# Side-chain chemistry of a nanobody against a lipoyl-binding domain

How can a binder hold a surface where small hydrophobic side chains lie among charged and polar ones? The target, a lipoyl-binding domain-containing protein from Betaproteobacteria, posed this problem: covering its nonpolar patch meant also accommodating a lysine, an aspartate and a histidine nearby. All structures and binding effects here were predicted by computation, and none was measured.

Target sequence: MAHFVASPAAHAGEEESEGGKLTAAMPGKVNAVLAKAGETVSKDAPLMVMEAMKMKHAINAPGDGTSSEIFYGVGDQVQEGAPLLTFEAAAV

Starting nanobody: QVQLVESGGGLVQAGGSLRLSCAASGRTSSVNGMGWFRQAQGKEREFVATIFFILGDTYYTNSVKGRFTISRDDATNTVYLQMNSLKPEDTAIYYCAARRKFSYEGYDDEGKYDYWGQGTQVTVSS

The predicted pose of the binder on its target:
Amino acid sequence: MAHFVASPAAHAGEEESEGGKLTAAMPGKVNAVLAKAGETVSKDAPLMVMEAMKMKHAINAPGDGTSSEIFYGVGDQVQEGAPLLTFEAAAV
Amino acid sequence: QVQLVESGGGLVQAGGSLRLSCAASGRTSSVNGMGWFRQAQGKEREFVATIFFILGDTYYTNSVKGRFTISRDDATNTVYLQMNSLKPEDTAIYYCAARRKFSYEGYDDEGKYDYWGQGTQVTVSS
């Protein structure tokens, strides 16, 4: 799994943003884009698959919400920290 | 809410082949991967193979690589395990398992699988 860098305030095994951008935890290549802009999904819905360090990583929805902007396509190489997509969490 | 039914087990001589089937029913749209585990008498259950549905990626335990092939029929929600060049050491109860969460982590960890079949006996005589 591509690990999103956690801030001190969001420390447990998670994506870096809550309702913002999901970023690449390490350099890698995009193997699949499953997210669709404007589509509402549930927590853990698969959004993207990346290959980094010869291992595949699923990037899943951090909660219920919507992907609003997707910045990369299949085959693209991304750097650590690259914004992969914007995810907006559903209102409670 | 997912039921798994294994079939295809039986008795075969060493060097022979068997094909196991696992038919999934119920809320199968929530399943993102299915695999096979096996348990020999007196031993702990161990991972054999898994297939993830999104990209078709497959993973195998080392002792079966090159001999076993896992595959999926999307139309029927059935996963197969083709077992060739069988050895007495392959004798076990084979369990089908399914997982909801799509993640490559723990592909070989039975704790990551949410639904289990009843198992089918495979016996390989020498």

Numbering runs sequentially along each chain rather than following an antibody scheme. The site comprised target strand residues, including Val49, Lys56, His57, Ala58 and Asn60, and loop residues, including Leu34, Asp44 and Pro46. The binder met it with Ile54, Leu55 and Asp57 from CDR2, and Phe102 and Tyr104 from CDR3. Each mutant was compared with its parent, the best design up to that point.

## Tyr104Phe

The predicted binding outlook for Tyr104Phe was negative. In CDR3, Tyr104 had rested against target Val49, Lys56 and His57, whereas the mutant could not be placed reliably. Phenylalanine lacks only the hydroxyl, which suggested that this group mattered, although no hydrogen bond from it was identified.

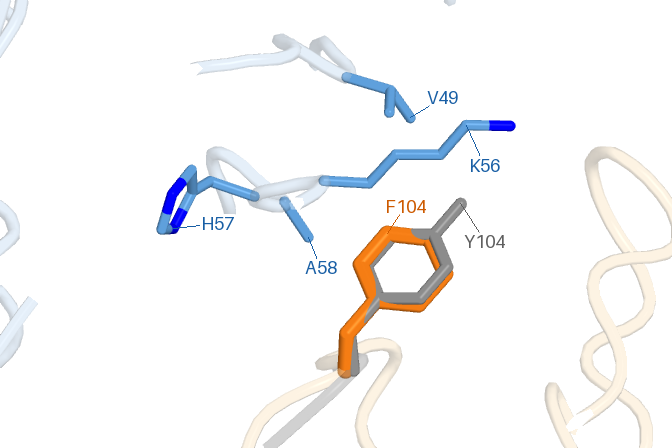
Tyr104Phe beside target Val49, Lys56, His57 and Ala58, with the old side chain gray, the new one orange and target residues blue. Here and below, any dashes link polar atoms that lie close in one sampled model; the text follows the consensus of the predictions, so the two can differ.

## Phe102Lys

Carrying Phe102Lys, the binder was predicted to bind far worse than the parent. The CDR3 phenylalanine had covered target Pro46, Val49 and Ala58 while its backbone hydrogen-bonded to Asn60. No dependable binding arrangement emerged with lysine, probably because burying a charge against nonpolar residues is costly.

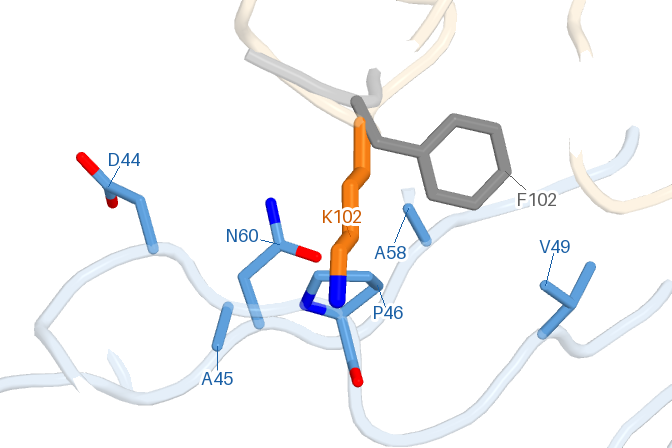
Phe102Lys overlaid on the parent's pose, near target Pro46, Val49, Ala58 and Asn60.

## Leu55Trp

Introduced into CDR2, Leu55Trp was a large setback for predicted binding. Leucine had nestled against target Ala32 and Val49, and the mutant's position on the target was uncertain. Tryptophan is also hydrophobic, so its bulky, rigid rings were the likely difficulty.

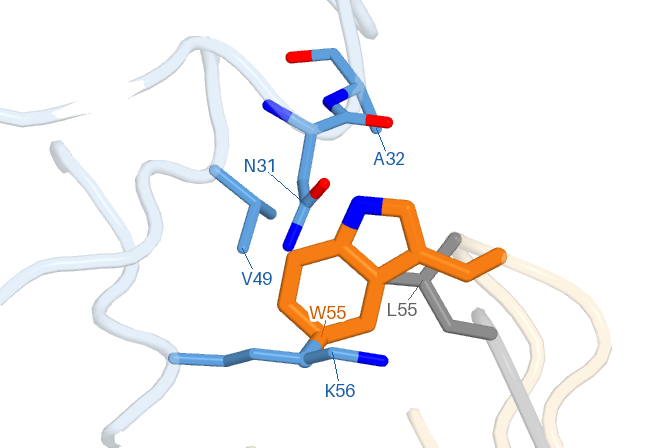
Leu55Trp beside target Asn31, Ala32, Val49 and Lys56.

## Asp57Tyr

The Asp57Tyr mutant was expected to bind much less tightly than the parent. In CDR2, Asp57 had lain against target Lys56 and formed a salt bridge with it. Tyrosine left the complex poorly defined, plausibly because a neutral ring could not replace that charge pairing.

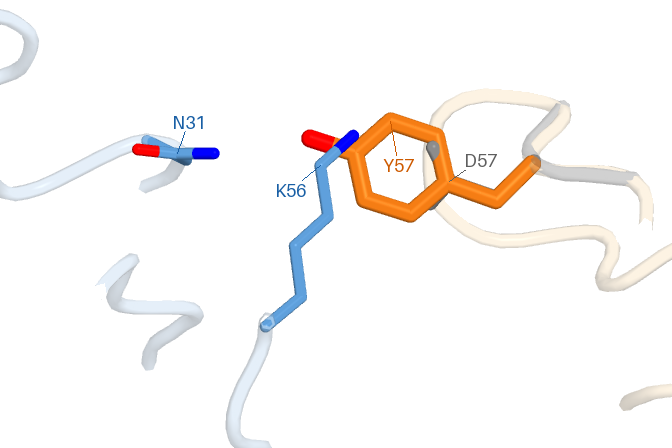
Asp57Tyr overlaid on the parent's pose, near target Asn31 and Lys56.

## Tyr104Leu

For Tyr104Leu, the computed outlook was strongly negative. No trustworthy arrangement replaced tyrosine's contacts with target Val49, Lys56 and His57. Leucine fared worse than phenylalanine had, suggesting that a broad, flat ring contributed something beyond hydrophobicity.

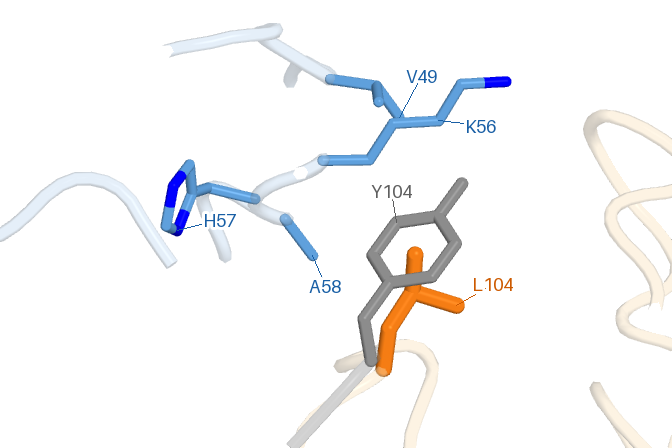
Tyr104Leu overlaid on the parent's pose, near target Val49, Lys56, His57 and Ala58.

## Tyr104Met

With Tyr104Met, modelled binding fell far below the parent's, and the binder's placement was unresolved. Methionine is long and adaptable, but flexibility apparently could not stand in for the ring that had spanned target Val49, Lys56 and His57.

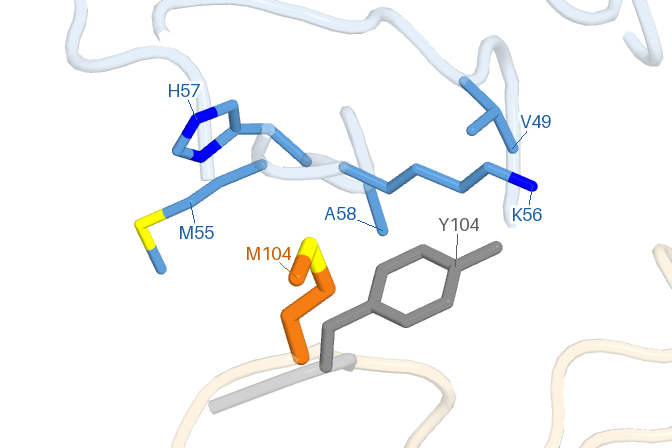
Tyr104Met overlaid on the parent's pose, near target Val49, Lys56, His57 and Ala58.

## Lys101Asp

In CDR3, Lys101Asp dealt predicted binding a severe setback. Lys101 had only grazed target Asp44 and Asn60, yet the mutant had no convincing fit. Reversing the charge may have created repulsion with Asp44, since electrostatic forces reach beyond direct contact.

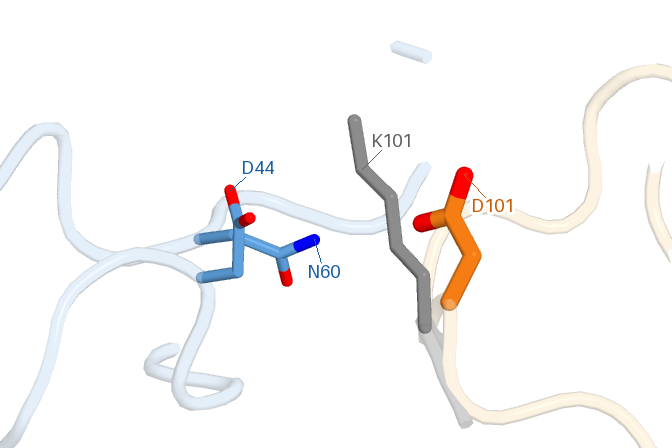
Lys101Asp overlaid on the parent's pose, near target Asp44 and Asn60.

## Phe52Leu

Taken alone, Phe52Leu was predicted to tighten binding. Neither residue at this CDR2 position touched the target consistently, but nearby binder Leu55 gave up target Ala32 and gained contact with Lys56. The smaller side chain may have let the loop settle differently, an indirect effect that the contacts could not establish. This mutant became the parent.

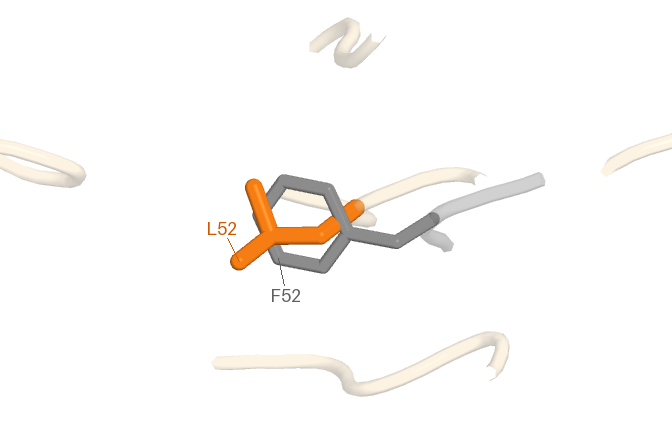
Phe52Leu, with no target residue close enough to be drawn.

## Phe102Leu

The predicted outlook for Phe102Leu was positive. Leucine lost phenylalanine's contact with target Val49 but kept Pro46, Ala58 and the backbone hydrogen bond to Asn60. Meanwhile, binder Asn32 in CDR1 reached target Pro46, and binder Tyr104 reached Ala58. A more compact hydrophobic group seemed to let its neighbours approach. Leu102 was carried forward alongside Leu52.

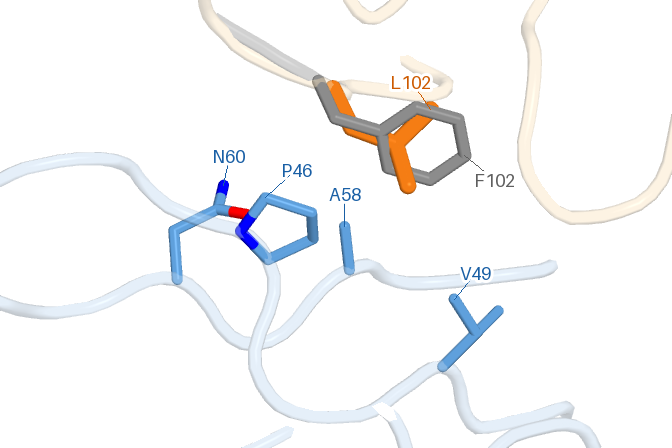
Phe102Leu beside target Pro46, Val49, Ala58 and Asn60.

## Leu102Ala

Carrying Leu102Ala, the binder was expected to bind far worse than its parent. Alanine retained target Pro46 and the backbone bond to Asn60 but no longer reached Ala58. Binder Asn32 also lost target Pro46, and binder Lys101 lost a contact with Asp44. A methyl group was probably too small to fill the space, so Leu102 stayed.

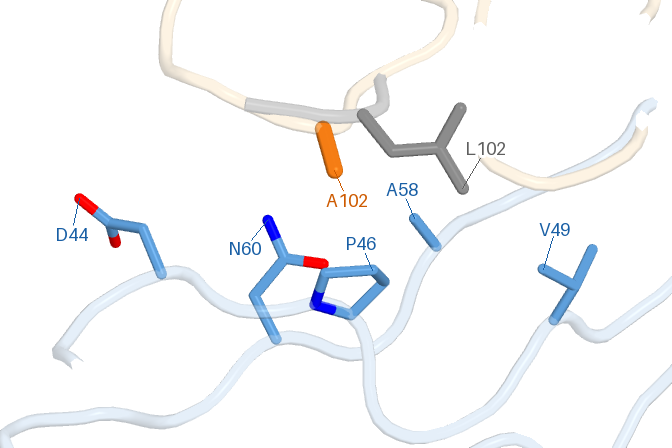
Leu102Ala beside target Asp44, Pro46, Val49, Ala58 and Asn60.

## Tyr104Met in the Leu52 and Leu102 background

Introduced into this parent, Tyr104Met was again a large setback for computed binding. Tyrosine now touched target Ala58 as well as Val49, Lys56 and His57, while methionine still yielded no reliable complex. The changes elsewhere had evidently not made the ring dispensable.

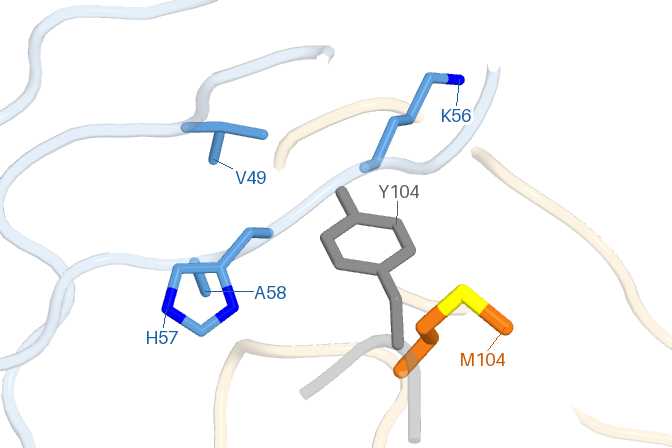
Tyr104Met overlaid on the parent's pose, near target Val49, Lys56, His57 and Ala58.

## Leu55Asn

The Leu55Asn mutant was predicted to hold the target much less tightly. Leucine had lain against target Val49 and Lys56, and with asparagine the binding geometry became uncertain. An amide is close to leucine in size but is a poor partner for valine. Together with the tryptophan result, this suggested a need for both moderate size and nonpolar character.

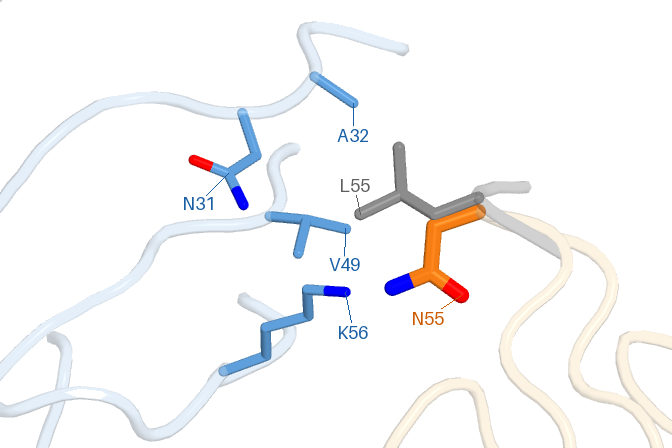
Leu55Asn overlaid on the parent's pose, near target Asn31, Ala32, Val49 and Lys56.

## Tyr104Lys

The modelled outlook for Tyr104Lys was strongly negative. Tyrosine's fit across target Val49, Lys56, His57 and Ala58 gave way to an unresolved placement. A positive charge near Lys56 may have hurt, but neutral leucine and methionine had also fared very poorly, making loss of the aromatic side chain the simpler explanation.

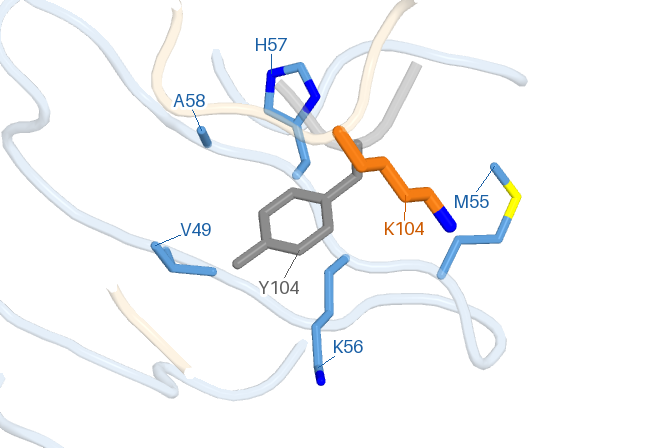
Tyr104Lys overlaid on the parent's pose, near target Val49, Lys56, His57 and Ala58.

## Gly106Asp

Carrying Gly106Asp, the binder was predicted to bind better than the parent. Neither glycine nor aspartate at this CDR3 position made a persistent target contact, but adjacent binder Glu105 gained a hydrogen bond to target His57. Replacing a flexible glycine may have steadied the loop and oriented that neighbour, though the role of the added charge was unclear. This mutant became the parent.

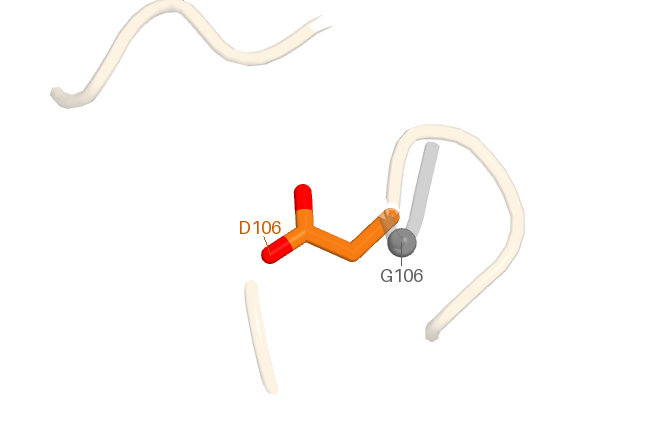
Gly106Asp, with no target residue close enough to be drawn.

## Asp57Trp

Placed in this binder, Asp57Trp was a major setback for predicted binding. Aspartate had still been paired with target Lys56, and tryptophan produced no credible arrangement. Aromatic rings can interact favorably with lysine, but here tryptophan, like tyrosine, appeared unable to replace the salt bridge.

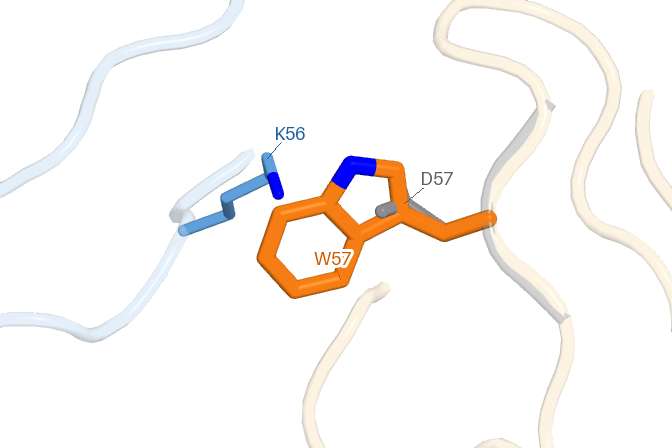
Asp57Trp overlaid on the parent's pose, near target Lys56.

## Asp57Gly

On its own, Asp57Gly was expected to weaken binding greatly. It removed the side chain that had paired with target Lys56, and the binder could not be positioned with confidence. Because glycine adds no bulk, crowding could not account for all the results at this position. The missing carboxylate was their common feature.

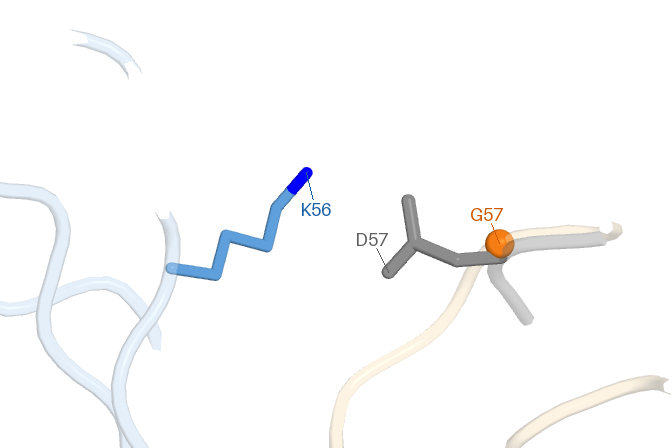
Asp57Gly overlaid on the parent's pose, near target Lys56.

## The resulting design

The best design combined Phe52Leu, Phe102Leu and Gly106Asp. It was predicted to bind far better than the starting nanobody, and its interface was modelled with confidence.

Final nanobody: QVQLVESGGGLVQAGGSLRLSCAASGRTSSVNGMGWFRQAQGKEREFVATILFILGDTYYTNSVKGRFTISRDDATNTVYLQMNSLKPEDTAIYYCAARRKLSYEDYDDEGKYDYWGQGTQVTVSS

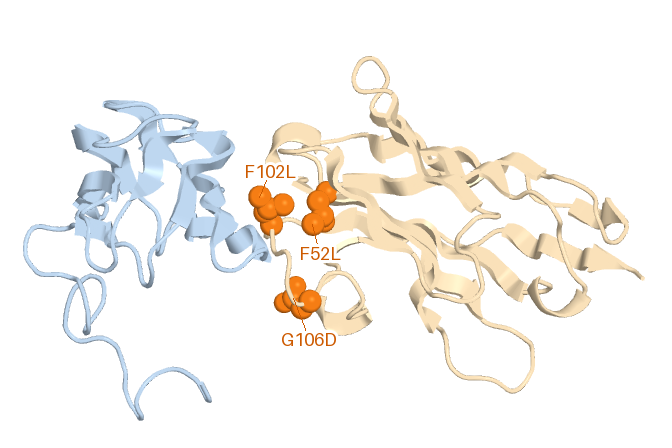
The whole final complex, with the target pale blue, the binder pale orange and the side chains that differ from the start as orange spheres.

## What this target wants from a binder

The predictions favored well-sized hydrophobic side chains over the target's nonpolar patch. At binder position 102, leucine covered target Pro46 and Ala58 while its backbone bonded to Asn60. At position 55, leucine met target Val49 and Lys56. Position 104 favored tyrosine, lying across target Val49, Lys56, His57 and Ala58, over every replacement tried.

Around this core, the models favored an acidic residue at binder position 57 to pair with target Lys56, and retention of Lys101 near target Asp44. Binder Glu105 bonded to target His57, while binder Asn32 and Ile54 touched target Pro46 and Leu34, respectively, although none of these binder positions was varied. Leu52 and Asp106 were preferred without steady target contacts, probably for their influence on the binding loops.

The predictions argued against a charged or very small side chain at binder position 102, a bulky or polar one at 55, an acidic one at 101, and removal of either the carboxylate at 57 or the tyrosine at 104.